# Fitting a nanobody to a HIT family protein

The nanobody covers a patch of its target, a HIT family protein, made of several loops, one face of a helix and a little of a strand. Charged and nonpolar side chains lie side by side there.

Target sequence: MSEFELDSRLATDSVLVAEGPLSQVRLMNDERYPWLILVPRLSGVTEWIDLDGEQQDKLRTELNRACKALKGTDGVEKINIGSLGNIVRQLHFHVIGRHVGDPAWPGPVWGQGQAHRFDPEVLAERVALWKERLGYSPQP

Starting nanobody: EVQLVESGGGVVQPGGSLRLSCVASRIRYSSNILAWYRQTPGNQRDWLATITRRGETNYADSVKGRFTVSRDNAKNTVYLQMNSLRPEDTALYYCRDLFFGYWGQGTLVTVSS

The two are predicted to dock like this:
């Protein structure tokens, strides 16, 4: 844990929402989609298969919770899950709510258009909203 | 918490134009994405157009070039300008907040001679 360091691009492009058993749950700073990312707090991990069975179980549970939080948003019609890592090698999973007519529909969101950052006040509201929907314990 | 109220529907002849409005009330948060849908009897609601908070738009092929969506964030209002209307555009028109999933009650558009 003390050796874990979030990749600088992930830190720049997202904000912390909650801490799960294994991962940071972060909100992508792109108002075009309800877009969460899960970043296992593990040094040197780049692939799903680098995780041991207990770590994979924790991540699966965190992914399920993110999906349930997204599906609880009545506007979300589909969920996309993916792990790319071609540019940001640190292991992270995207969990993205999709609907007909969203900017990239029906294609994947990666590489499509430009991110539209939230206004800071709106971002804070969205972070609070996602923290509540994810249901992890508040951090002191 | 958010209520959406559509207005501006009515009867218009083919080739005519109509402008719909959707006002979001009791909103404490700006909506990220608002959309227009329409529904004919016995059918599902069809997506027509989407507009983001920054004004980027996306359109269904059936209305592209004829319909224009716009918004005024200061008034919490989104508009649908409908031009070159056809009888098949006759429907109940809804606006929707795509993040929260709220629907308005709809406004009726009838295109007939």

Residues are numbered sequentially along each chain, not by an antibody scheme. All structures and binding effects here are computed, not measured. Each variant is built on the current lead, the best design so far, beginning with the starting nanobody.

## CDR2 and the edge of CDR3

Does changing binder Gly101 to Phe strengthen binding? No, predicted binding gets much weaker. This CDR3 glycine only grazes target Asp74 and Gly75, yet with phenylalanine the nanobody cannot be placed reliably. The position may lack room for a ring, or need glycine's backbone freedom.

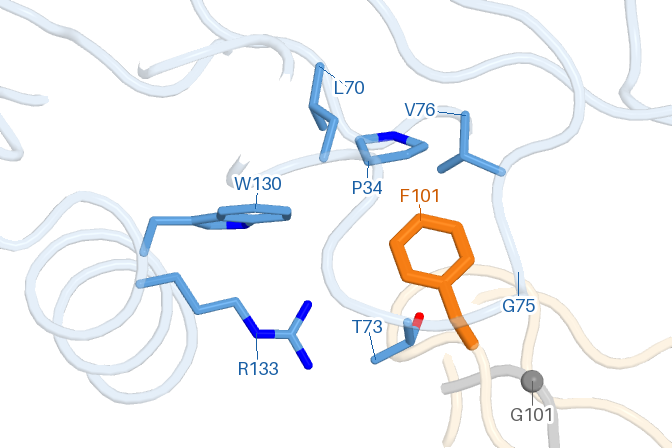
Binder Gly101 to Phe, old in gray and new in orange, with target residues including Thr73, Gly75 and Trp130 in blue. Throughout, dashed lines are the polar contacts of just the one model drawn; the text goes by what most predictions agree on, which may be fewer bonds.

Do binder Arg54 to Ser and Gly101 to Asn together leave binding intact? No, they are predicted to impair it severely. Arg54, in CDR2, forms a salt bridge with target Glu31, rests against His116 and hydrogen-bonds to the Arg117 backbone. The variant yields no dependable complex, and the two replacements' effects cannot be separated.

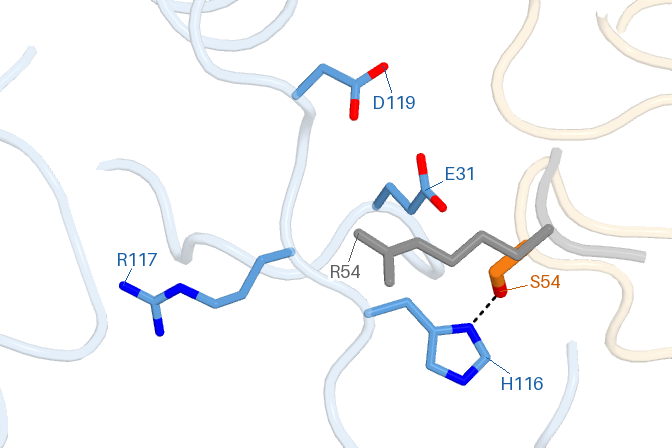
Binder Arg54 to Ser, with target Glu31, His116, Arg117 and Asp119.

Suppose binder Arg54 to Tyr were present alone. Would the nanobody become a poorer binder? Yes, a far poorer one in the prediction, with no clear binding position. A neutral ring probably cannot reproduce arginine's combination of reach, charge and hydrogen bonding.

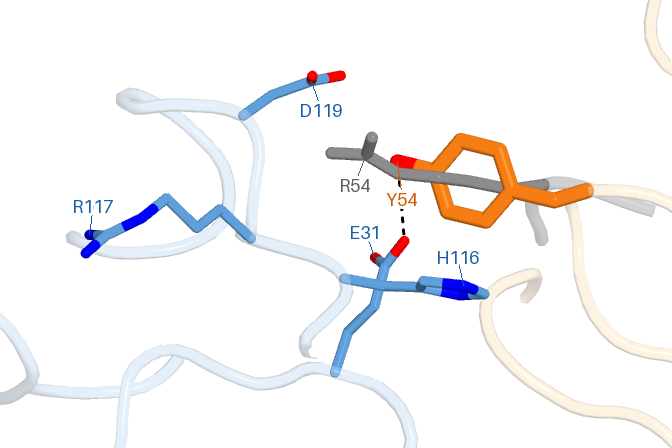
Binder Arg54 to Tyr, with target Glu31, His116, Arg117 and Asp119.

What is the net effect of changing the binder's neighboring Arg53 to Ser? A net loss in predicted binding. Arginine pairs with two target acids, Glu31 and Asp119, whereas serine offers only a hydrogen bond to Glu31. Binder Ile33 also loses contact with target His99. This acidic spot seems to prefer a long, positive side chain.

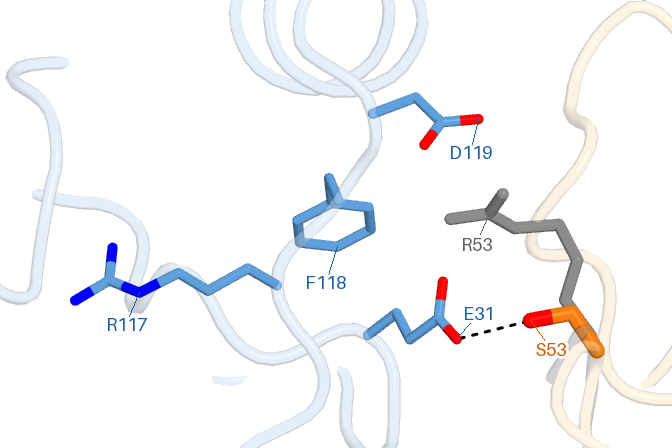
Binder Arg53 to Ser, with target Glu31, Arg117, Phe118 and Asp119.

Does binder Thr50 to Lys, also in CDR2, strengthen binding? No, modelled binding weakens sharply, and no convincing complex emerges. Threonine sits against the target's Gly101 and hydrogen-bonds to its backbone. Lysine is probably too long for so close an approach.

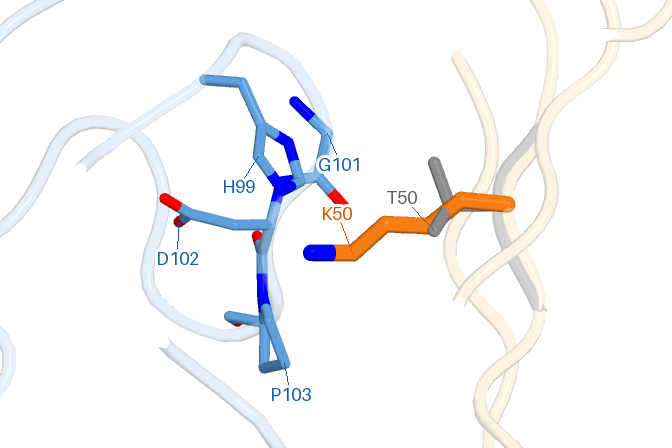
Binder Thr50 to Lys, laid onto the earlier design's pose, with target His99, Gly101, Asp102 and Pro103.

Does changing the binder's own Gly101 to Thr leave binding intact? No, the prediction is badly impaired binding with an uncertain placement. Glycine's faint contact with target Asp74 and Gly75 does not explain this. Since even a modest side chain fares poorly, the loop's shape may depend on glycine.

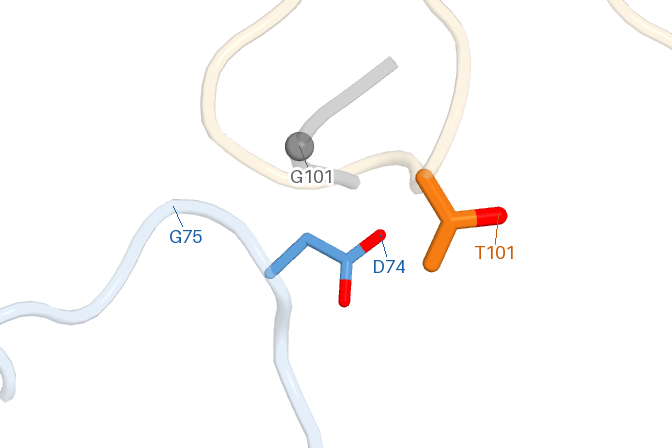
Binder Gly101 to Thr, with target Asp74 and Gly75.

## CDR3 between the target's helix and loops

Suppose binder Phe99 to Gly were present. Would the nanobody bind more poorly? Yes, it is predicted to. The ring lies among target Pro34, Thr73, Arg126, Leu129 and Trp130, while glycine merely brushes Thr73. Binder Arg53 gains a hydrogen bond to the target's Arg117 backbone, and binder Ile33 leaves target His99. Lost nonpolar packing is the likely cost.

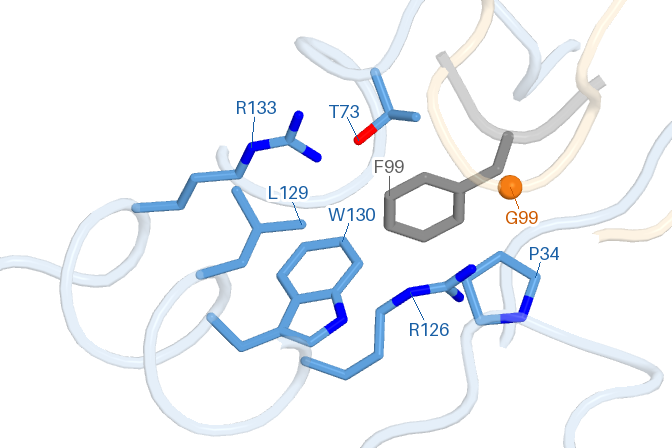
Binder Phe99 to Gly, with target Pro34, Thr73, Leu129 and Trp130.

What is the net effect of binder Phe99 to Arg? A large predicted loss, with no trustworthy bound arrangement. Arginine would bring positive charge into the ring's largely nonpolar site, close to target Arg126 and Arg133, which may repel it.

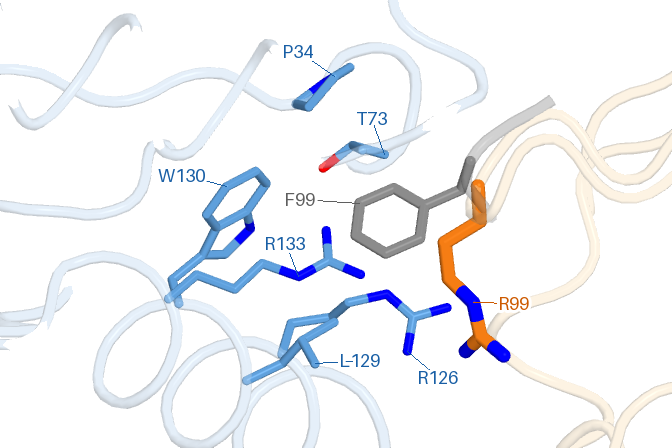
Binder Phe99 to Arg, laid onto the earlier design's pose, with target Pro34, Arg126, Trp130 and Arg133.

Does binder Phe99 to Tyr strengthen binding? Yes, it strengthens predicted binding, and this variant becomes the current lead. The ring keeps target Pro34, Arg126 and Trp130, trades Thr73 and Leu129 for Glu31, Tyr33 and Phe118, and the residue gains a hydrogen bond to Trp130. Combining packing with a polar bond plausibly helps, though other contacts shift too: binder Leu98, for example, gains a backbone hydrogen bond to target His99.

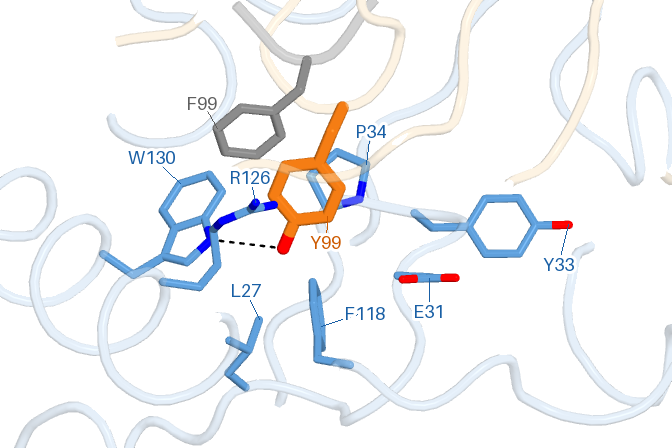
Binder Phe99 to Tyr, with target Glu31, Tyr33, Pro34, Phe118 and Trp130.

Does binder Tyr99 to Pro leave binding intact? Yes, and it improves it in the model, so proline is carried forward. Of tyrosine's packing partners only target Pro34 remains, but the binder's backbone now hydrogen-bonds to that of target Gly75. Binder Thr50 and Asn58 settle against target Gly101, while binder Arg96 loses its salt bridge to target Glu77. Proline's rigidity may hold a loop shape worth more than the lost contacts.

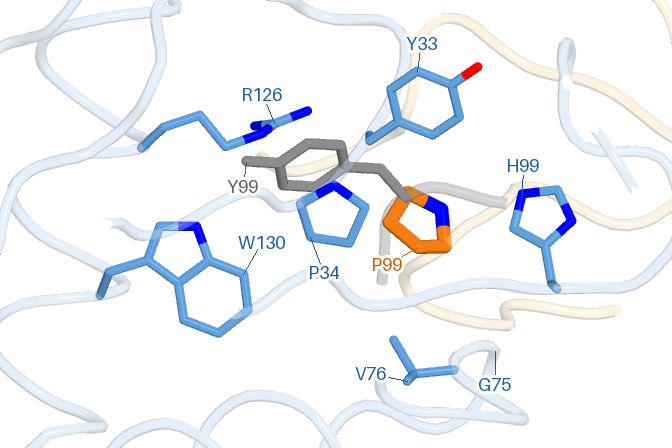
Binder Tyr99 to Pro, with target Pro34, Gly75, Arg126 and Trp130.

Suppose binder Arg54 to Lys and Pro99 to Phe were both present. Would the nanobody become a poorer binder? Yes, a much poorer one is predicted. Lysine touches target Glu31 and His116 but lacks arginine's salt bridge. Phenylalanine contacts target Pro34, Thr73, Leu129 and Trp130 but lacks the backbone bond to Gly75. Either loss, or both, could be responsible.

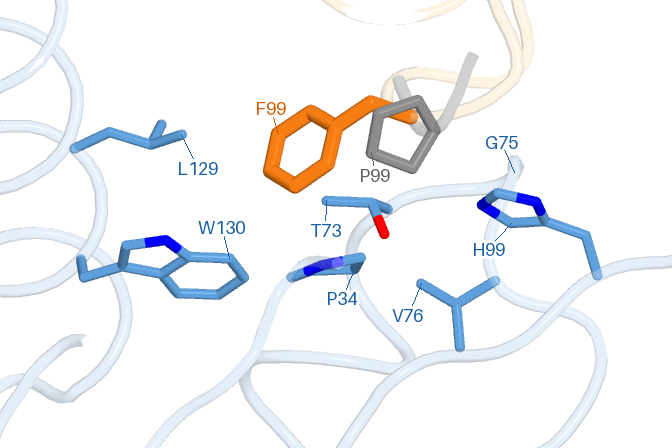
Binder Pro99 to Phe, with target Pro34, Thr73, Gly75, Leu129 and Trp130.

What is the net effect of giving the current lead both Asn32 to Leu and Phe100 to Asp? A net gain in predicted binding, and both are kept. In CDR1, leucine gives up asparagine's hydrogen bond to target Glu31 but extends its packing from Glu31 to Phe118 and Arg126. In CDR3, phenylalanine's contacts with target Thr73, Arg126, Leu129 and Trp130 give way to salt bridges with Arg126 and Arg133. An acid is a natural partner for these helix arginines, but neither replacement can be credited alone.

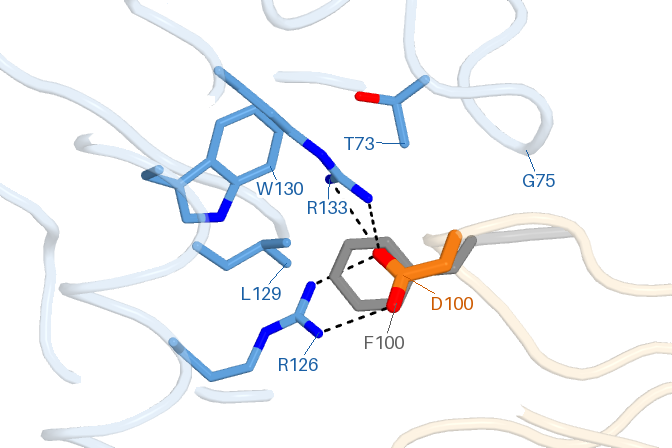
Binder Phe100 to Asp, with target Arg126, Leu129, Trp130 and Arg133.

Does binder Pro99 to Ala strengthen binding? No, computed binding becomes far weaker. Alanine only skims target Thr73 and Arg126, losing both the Pro34 contact and the Gly75 backbone bond. A small nonpolar side chain is apparently not enough without proline's ring.

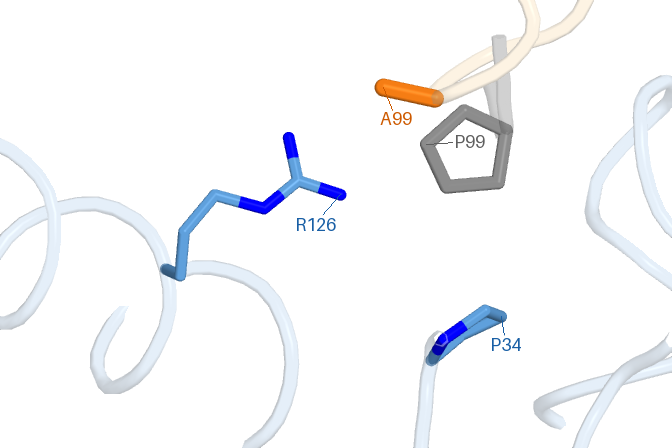
Binder Pro99 to Ala, with target Pro34 and Arg126.

Does binder Pro99 to Ser leave binding intact? No, it greatly impairs predicted binding. Serine loses the same two interactions and hardly reaches target Arg126, while CDR1 rearranges its contacts along the target helix. This again suggests that proline helps by constraining the loop.

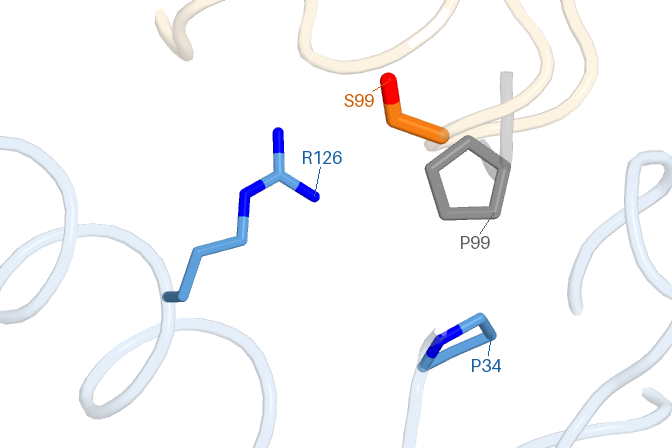
Binder Pro99 to Ser, with target Pro34 and Arg126.

## CDR2 and CDR1 against the target's histidines

Suppose Arg54 to Tyr were present in the current lead. Would this nanobody become a poorer binder? Yes, a far poorer one by prediction. Tyrosine stays against target His116 and hydrogen-bonds to Glu31, but arginine's bond to the Arg117 backbone disappears. Binder Leu32 also loses target Phe118 and Arg126. Arg54 has no salt bridge in this lead, so its value may lie partly in that backbone bond.

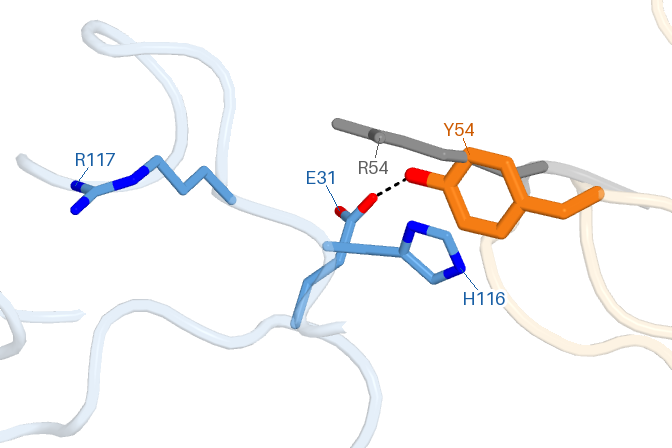
Binder Arg54 to Tyr, with target Glu31, His116 and Arg117.

What is the net effect of binder Ile33 to Val, in CDR1? A net loss in modelled binding. Isoleucine rests on target His99, which valine, one carbon smaller, scarcely reaches. Binder Leu32 also loses target Arg126, although binder Arg96 regains its salt bridge with target Glu77. The extra carbon seems to fill useful space.

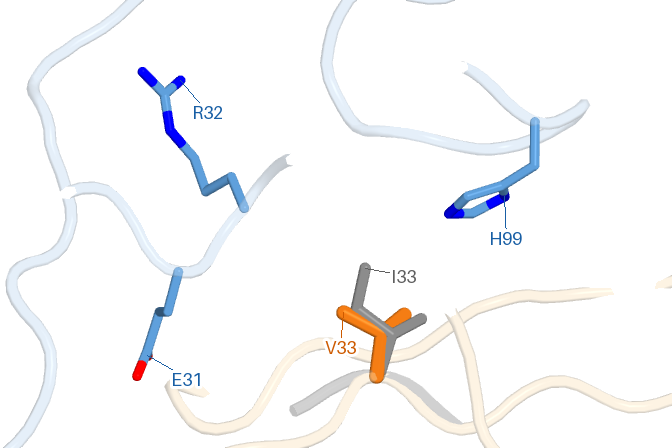
Binder Ile33 to Val, with target Glu31, Arg32 and His99.

## The whole interface

The best design carries Asn32 to Leu, Phe99 to Pro and Phe100 to Asp. It is predicted to bind far better than the starting nanobody, with a confidently modelled interface.

Its sequence: EVQLVESGGGVVQPGGSLRLSCVASRIRYSSLILAWYRQTPGNQRDWLATITRRGETNYADSVKGRFTVSRDNAKNTVYLQMNSLRPEDTALYYCRDLPDGYWGQGTLVTVSS

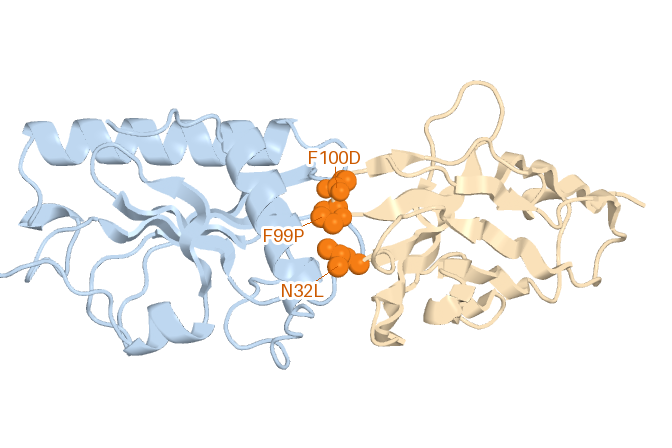
The final complex, with the target pale blue, the binder pale orange and side chains that differ from the start as orange spheres.

In CDR3, the predictions favor proline at binder position 99, touching target Pro34 and bonding through its backbone to Gly75. Tyrosine is the next choice there. They also favor acidic Asp100, facing target Arg126 and Arg133, together with nonpolar Leu32 against target Phe118, a gain seen only for the pair.

Elsewhere they favor keeping the binder's positive Arg53 beside target Glu31 and Asp119, its long Arg54 along target His116 and Arg117, its compact Thr50 against target Gly101, and its Ile33 on target His99. They argue against adding a side chain at binder position 101, placing lysine at 50 or tyrosine at 54, shortening 33 or 53, and using glycine, alanine, serine or arginine at 99.